The target was the type I-E CRISPR-associated protein Cse2/CasB from Pseudomonadota.

Target sequence: MSQQKKPDFMRLYQQYTELKPGLKAELRRLAEPDDLANVPAFYHLLNGHAGDRKMKRLIFCLPTIKNHVEGITLGQALAKAGVSEKRLFLVIRSEFPNDIIQLRRLLKMAEPNLDWPQLAQSLYWWGQSNKQSILEDYFFYQNSKSDN

Starting binder sequence: MKKSLVDIFIKDENGKEVFKAYLDAPEDKQAKDLEKAGGKGDENLLAMFASKMKDGKYEVRFFVRKPGEKKVKIMKKILTEEELKKVVEELASQ

The two are predicted to dock like this:
């Protein structure tokens, strides 16, 4: 049994940033992950991976990231942007596709600087453990702000 | 009798979600259950994430907050399956 290789997340980020503006706009205006099946740029970004749910979660959120900044986690970035805990809990308790739709809405508002490969790994292997980690990082940052 | 929403997530040893609930639980019951887990008896529970370990016990992370405060503390505790079921049952009771 061969081990499945994960995507090259930084290559994907670079490919997205190099897309023509019209293709970026198509990716940005999608309402849900499955809409990617009808977008030519999605297939270009796959780089030999299947256009499955994992890749859809990843590429659906990709356009919302302002800059890659090593070490800034998703939870930290959401807290820094002032995203309310109620809206974050909506992501946490929702199921696909709504959890990813709601997450992307938060990301569109925040347009964060964050560690893209770290976020991409979480989106590719998306589940309860990732949701738990987002909450932990979110409240850790919130607590540090209150100390000031 | 003030209530607040408590999110509960339980996964098995393979990472598969096997239980979830969103309970509108009395805050005094939350504080009581948290005190059993090492809390101070005046905290509210926002969420708990339980992960089953290979020995059949659960590592449980509790997200807790004192009323009126902004800071959220994360408490970690190892519970037996029986202890975990009792906590969930107490939170679900009206």
């Amino acid at each position: 049994m061969s081990q499945q290789k994960k995507p090259d997340f930084m290559r994907l980020y670079q490919q997205y940033t190099e897309l023509k503006p019209g293709l970026k706009a198509e990716l940005r205006r999608l309402a849900e992950p499955d809409d990617l099946a009808n977008v030519p740029a999605f297939y270009h970004l796959l780089n030999g991976h299947a256009g499955d749910r994992k890749m859809k979660r990843l590429i659906f959120c990709l356009p919302t990231i302002k800059n890659h900044v090593e070490g800034i986690t998703l939870g930290q970035a959401l807290a820094k942007a002032g995203v309310s805990e109620k809206r974050l809990f909506l992501v946490i308790r929702s199921e696909f596709p709504n959890d990813i739709i709601q997450l992307r809405r938060l990301l569109k508002m925040a347009e964060p600087n964050l560690d893209w490969p770290q976020l991409a790994q979480s989106l590719y292997w998306w589940g309860q453990s990732n949701k738990q980690s987002i909450l932990e990082d979110y409240f850790f940052y919130q607590n540090s702000k209150s100390d000031n | 009798m003030k209530k607040s929403l408590v999110d509960i997530f339980i996964k098995d040893e393979n990472g598969k979600e096997v239980f979830k609930a969103y309970l509108d639980a009395p805050e005094d019951k939350q504080a009581k259950d948290l005190e059993k887990a090492g809390g101070k008896g005046d905290e509210n529970l926002l969420a708990m994430f339980a992960s089953k370990m290979k020995d059949g016990k659960y590592e449980v992370r509790f997200f807790v907050r004192k009323p009126g405060e902004k800071k959220v503390k994360i408490m970690k505790k190892i519970l037996t399956e029986e202890e975990l079921k009792k906590v969930v049952e107490e939170l679900a009771s009206q």

All complexes were modeled, and the binding outcomes drawn from them were predicted rather than measured.

## Candidate 1

The binder mutation p.Arg65Gln, in strand 4, was computed to be unfavorable, so the starting design remained the incumbent. Arginine had formed a salt bridge with target Glu85, whereas glutamine offered a neutral hydrogen bond. This suggested that the positive charge mattered beyond simple polar contact.

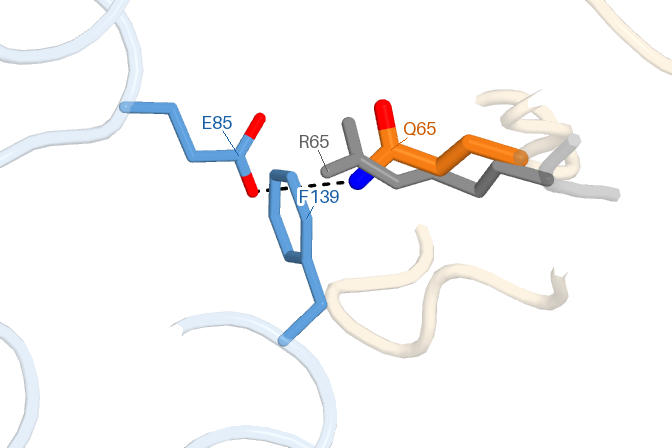
Binder p.Arg65Gln with target Glu85 and Phe139, showing the old side chain in gray, the new one in orange and target residues in blue. The close-ups each come from a single predicted structure, whose polar contacts are dashed; the text goes by what most predictions agree on, which may be fewer bonds.

## Candidate 2

With p.Arg61Lys, in strand 4, predicted binding was essentially unchanged, and the incumbent was retained. Lysine preserved the salt bridge to target Glu136, which apparently accepted either positively charged partner.

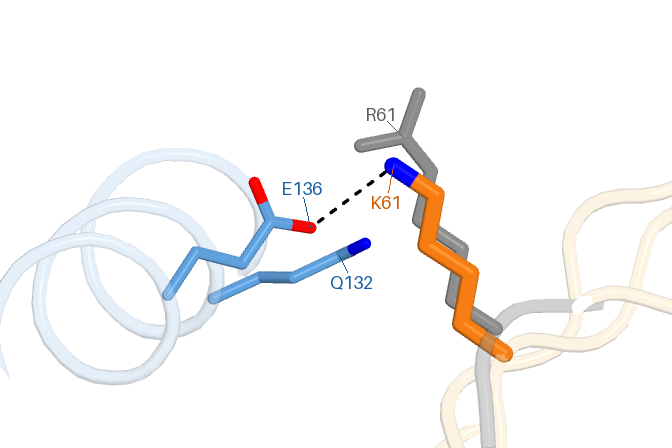
Binder p.Arg61Lys with target Gln132 and Glu136.

## Candidate 3

The strand 1 mutation p.Lys11Gln was computed to be favorable and was carried forward. Like lysine, glutamine lay against target Gln128 and hydrogen-bonded to target Ser129. Elsewhere, the backbone of binder Ala50 gained a hydrogen bond to target Gln128, so the shorter, neutral side chain may have let the binder settle better against this helix.

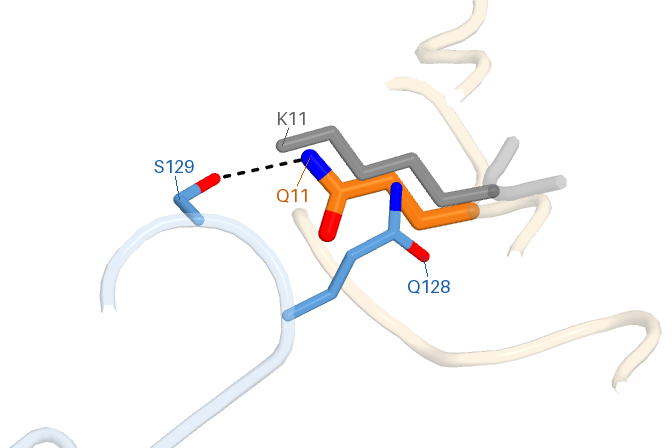
Binder p.Lys11Gln with target Gln128 and Ser129.

## Candidate 4

Predicted binding was much weaker with p.Phe63His, in strand 4. Phenylalanine had rested on target Leu135, Glu136 and Phe139. Histidine added a hydrogen bond to Glu136 but lost Phe139, and binder Ala50 lost its bond to target Gln128. The polar contact apparently could not replace the packing of a larger, nonpolar ring.

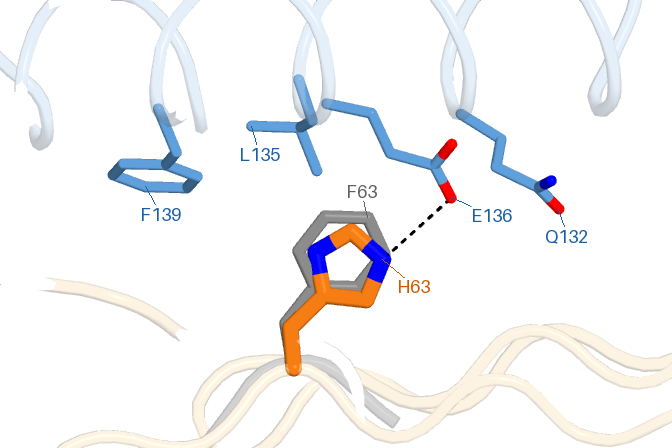
Binder p.Phe63His with target Gln132, Leu135, Glu136 and Phe139.

## Candidate 5

With p.Val18Ile, in strand 2, predicted binding was stronger, and this candidate became the incumbent. Neither residue made a persistent contact with the target, so the contacts did not explain the gain. The extra carbon may have improved packing within the binder.

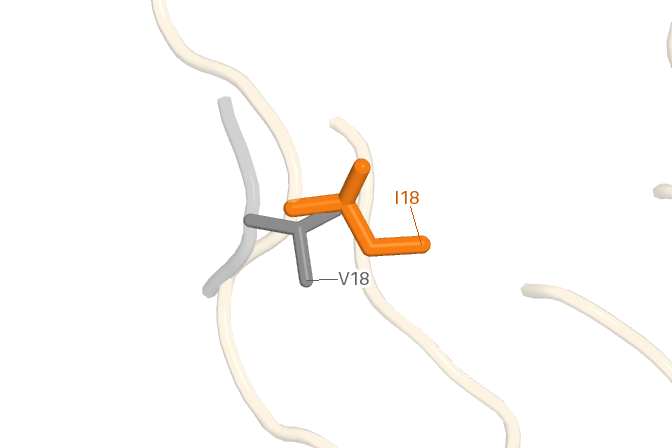
Binder p.Val18Ile, with no target residue near enough to be drawn.

## Candidate 6

The strand 3 mutation p.Phe49Asn was computed to be strongly unfavorable. The ring had spanned target Gln128, Lys131, Gln132 and Leu135, of which asparagine retained only Gln132. Binder Phe9 and Gln11 also lost contacts. New packing of binder Leu5 on target Arg93 and binder Asp7 on target Phe89 seemed a poor substitute for this broad aromatic surface.

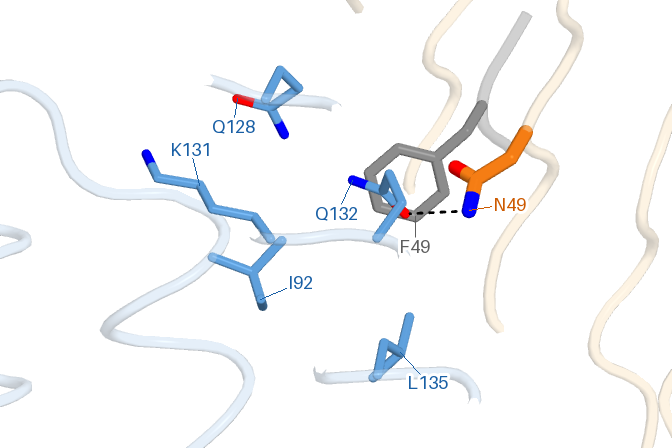
Binder p.Phe49Asn with target Ile92, Gln128, Lys131, Gln132 and Leu135.

## Candidate 7

Introducing p.Arg65Gly into strand 4 made predicted binding far weaker. The salt bridge to target Glu85 disappeared, and binder Gln11 released target Gln128 and Ser129, although binder Glu17 now touched Gln128. As with glutamine, the missing charge probably contributed, but glycine also offered no replacement hydrogen bond and may have loosened the strand.

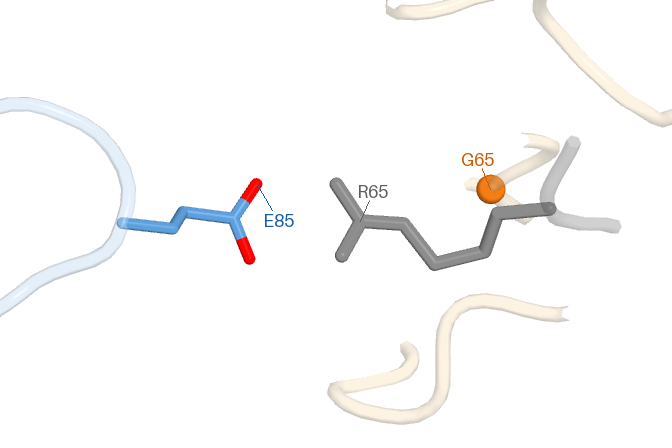
Binder p.Arg65Gly with target Glu85.

## Candidate 8

In strand 1, p.Phe9Ser was computed to be highly unfavorable. Phenylalanine had packed against target Ile92 and Gln128, while serine only grazed target Gln128 and Gln132. Binder Phe49 and Ala50 lost their contacts with Gln128, and binder Lys20 traded its salt bridge with target Glu95 for a hydrogen bond to the target Arg93 backbone. The ring thus appeared to support the surrounding interface.

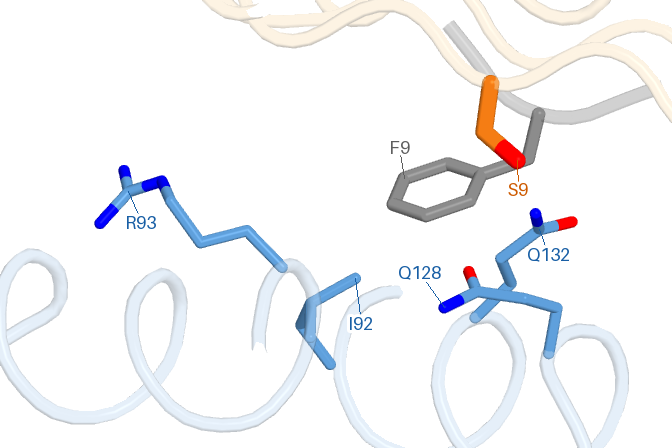
Binder p.Phe9Ser with target Ile92, Arg93, Gln128 and Gln132.

## Candidate 9

The candidate carrying p.Ala50Asn, in strand 3, had much weaker predicted binding than the incumbent. Alanine's backbone hydrogen bond to target Gln128 vanished without replacement, as did the bond from binder Gln11 to target Ser129. The larger, polar side chain may have disturbed the position of the strand.

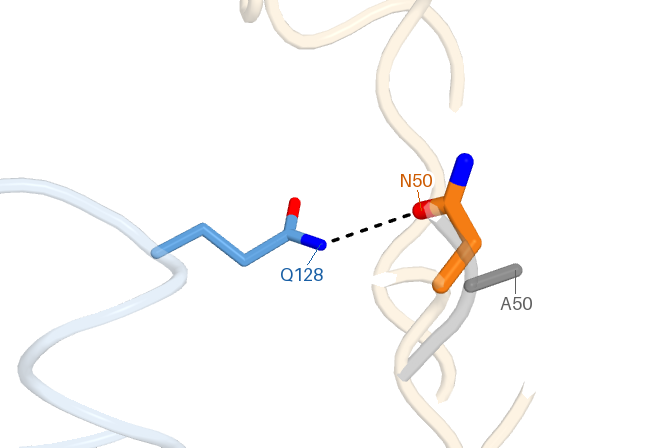
Binder p.Ala50Asn with target Gln128.

## Candidate 10

The mutation p.Leu46Phe, in strand 3, was computed to be strongly unfavorable. Leucine had only brushed target Glu85, Phe89 and Phe139, whereas phenylalanine packed against both target rings. The added contact did not explain the result, though the bulkier side chain may have introduced strain.

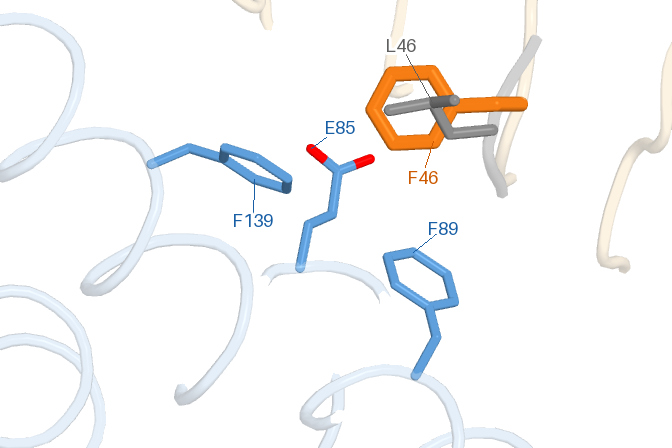
Binder p.Leu46Phe with target Glu85, Phe89 and Phe139.

## Candidate 11

Predicted binding was weaker with p.Phe49Trp, in strand 3. Tryptophan kept the partners of phenylalanine and also reached target Ile92. However, binder Ala50 lost its bond to target Gln128, and binder Gln11 switched its hydrogen bonding from target Ser129 to Gln128 and Gln132. The larger ring seemed to preserve the packing that asparagine had lost while disturbing its neighbors.

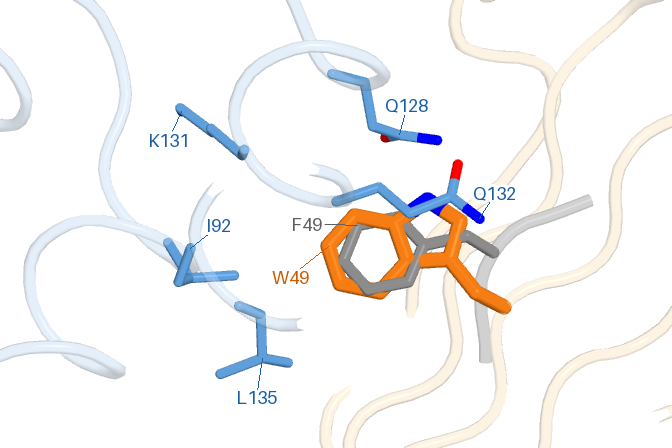
Binder p.Phe49Trp with target Ile92, Gln128, Lys131, Gln132 and Leu135.

## Candidate 12

The loop mutation p.Val72Phe gave far weaker predicted binding. Both residues lay against target Phe139 and made a backbone hydrogen bond to target Asn143. The losses fell elsewhere: packing of binder Lys71 on target Asn143 and binder Asp7 on target Arg93, and the bond from binder Ala50 to target Gln128. Accommodating the ring may have shifted the binder.

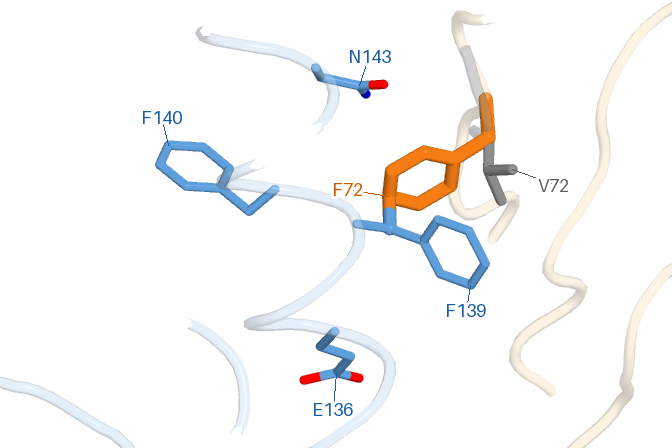
Binder p.Val72Phe with target Glu136, Phe139, Phe140 and Asn143.

## Candidate 13

In strand 4, p.Phe63Asn was computed to be highly unfavorable. Packing against target Leu135, Glu136 and Phe139 dwindled to marginal contact with the latter two. Together with the histidine result, this suggested that this face of the target helix preferred a large hydrophobic partner.

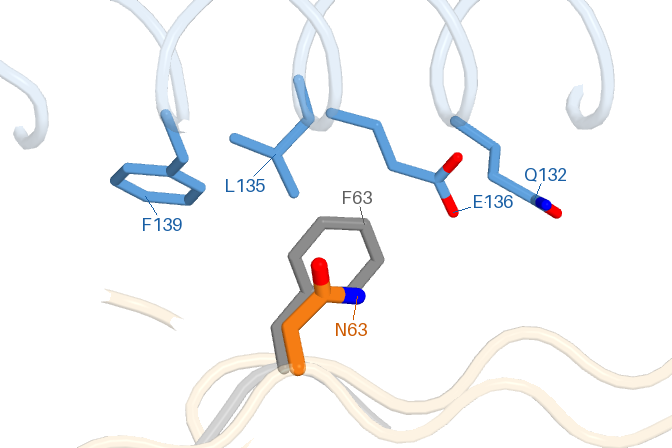
Binder p.Phe63Asn with target Gln132, Leu135, Glu136 and Phe139.

## Candidate 14

Introducing p.Tyr22Thr into strand 2 made predicted binding stronger, giving a new incumbent. Tyrosine had leaned on target Arg93 and hydrogen-bonded to its backbone, while threonine scarcely reached it. Binder Lys20 took over that bond, though it also approached the like charge of target Lys131, and the backbone of binder Ile10 bonded to target Gln128. The smaller residue, well suited to a strand, may have allowed a closer fit.

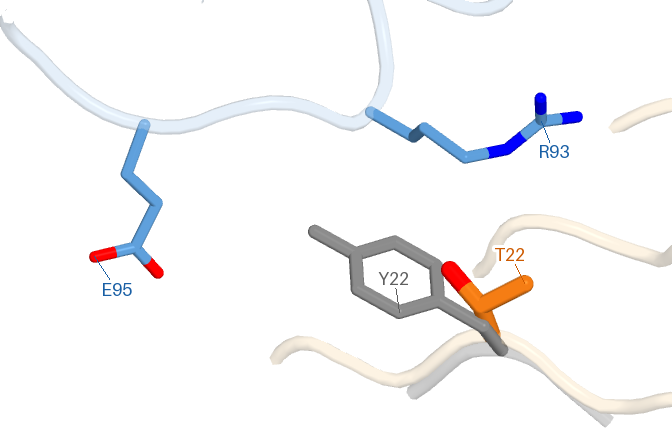
Binder p.Tyr22Thr with target Arg93 and Glu95.

## Candidate 15

The strand 5 mutation p.Ile74His was computed to be roughly neutral and was not kept. Histidine only skimmed target Glu136, where isoleucine had packed. Binder Ile10 lost its bond to target Gln128 and binder Phe63 its contact with target Phe139, perhaps offset by new packing of binder Arg61 against target Gln132.

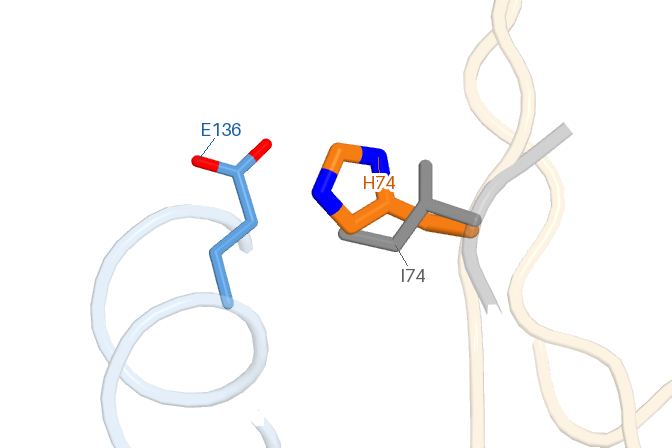
Binder p.Ile74His with target Glu136.

## Candidate 16

With the loop mutation p.Val72Tyr, predicted binding was weaker. Tyrosine retained valine's contacts, added packing on target Asn143 and hydrogen-bonded to the backbones of target Glu136 and Phe140. These gains did not account for the outcome. As with phenylalanine, the ring may have been too bulky, with the polar contacts perhaps softening the penalty.

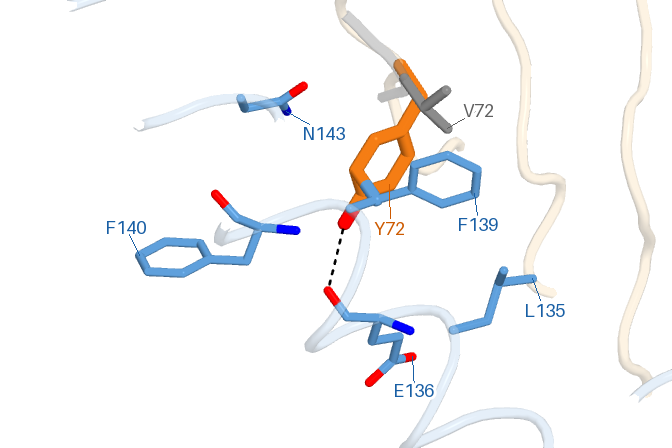
Binder p.Val72Tyr with target Leu135, Glu136, Phe139, Phe140 and Asn143.

## Candidate 17

Applied to the incumbent that now carried Thr22, p.Leu46Phe was computed to be unfavorable. Here leucine already rested on target Phe89, and phenylalanine added target Phe139. Binder Phe9, Ala47 and Arg61 gained contacts, but binder Phe49 lost target Lys131. In both backgrounds, extra aromatic contact came with weaker predicted binding, possibly through crowding.

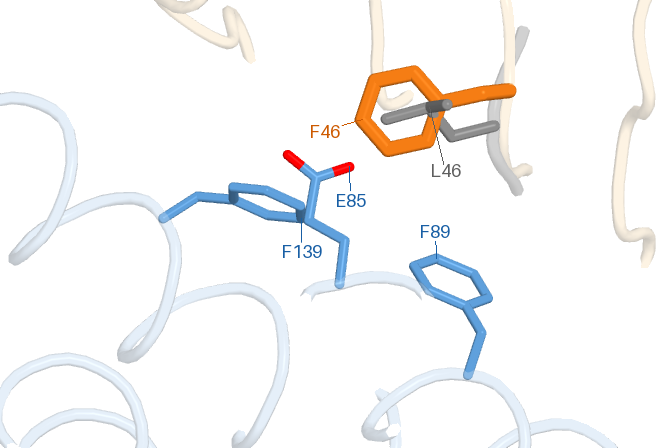
Binder p.Leu46Phe with target Glu85, Phe89 and Phe139.

## Candidate 18

The loop mutation p.Lys71His left predicted binding about the same, and the incumbent stood. Lysine had lain along target Asn143 and Ser146 and formed a salt bridge with target Asp147. Histidine kept the Asn143 packing and hydrogen-bonded to Asp147 and the Asn143 backbone, apparently an even exchange.

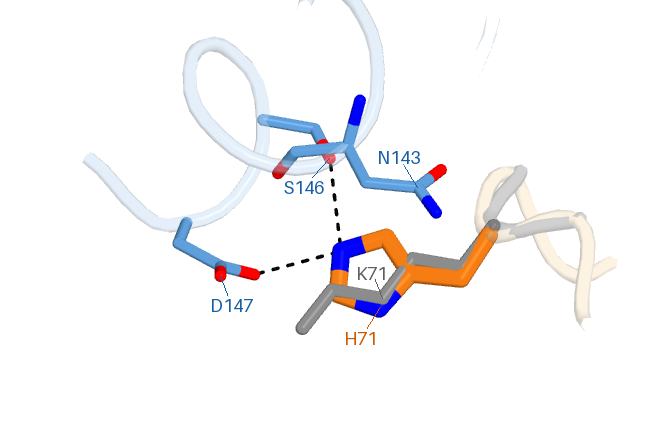
Binder p.Lys71His with target Asn143, Ser146 and Asp147.

## Final design and target preferences

The best design was candidate 14, carrying p.Lys11Gln + p.Val18Ile + p.Tyr22Thr. Its predicted binding was far stronger than that of the starting design, and its interface was modeled with confidence.

Final binder sequence: MKKSLVDIFIQDENGKEIFKATLDAPEDKQAKDLEKAGGKGDENLLAMFASKMKDGKYEVRFFVRKPGEKKVKIMKKILTEEELKKVVEELASQ

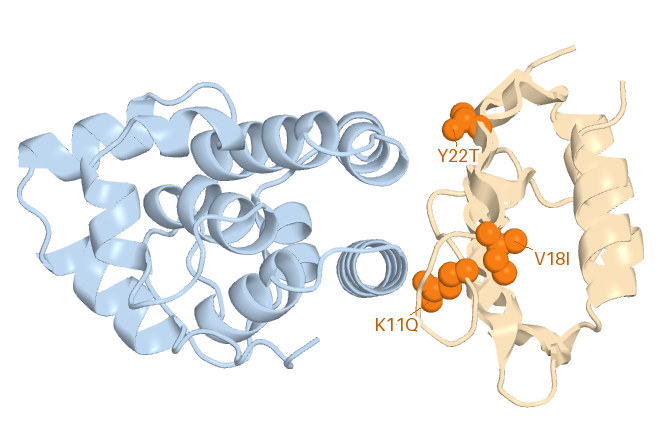
The final complex, with the target in pale blue, the binder in pale orange and the side chains that differ from the start as orange spheres.

The predictions favored an interface carried by phenylalanines at binder positions 9, 49 and 63, covering target Ile92 and the helical face from Gln128 to Phe139. Around these rings, they favored binder Arg65 opposite target Glu85, and accepted arginine or lysine at position 61 opposite target Glu136. Binder Asp7 and Lys20 paired with target Arg93 and Glu95, respectively, but were never varied.

Within the binder, the models also preferred glutamine at 11, isoleucine at 18, threonine at 22 and alanine at 50, in a design whose backbone hydrogen-bonded to target Gln128. Binder positions 71 and 74 tolerated histidine. The predictions argued against smaller polar replacements for the three phenylalanines, removal of the charge at 65, asparagine at 50, tryptophan at 49, and aromatic rings in place of binder Leu46 or Val72, even where the larger residue touched more of the target.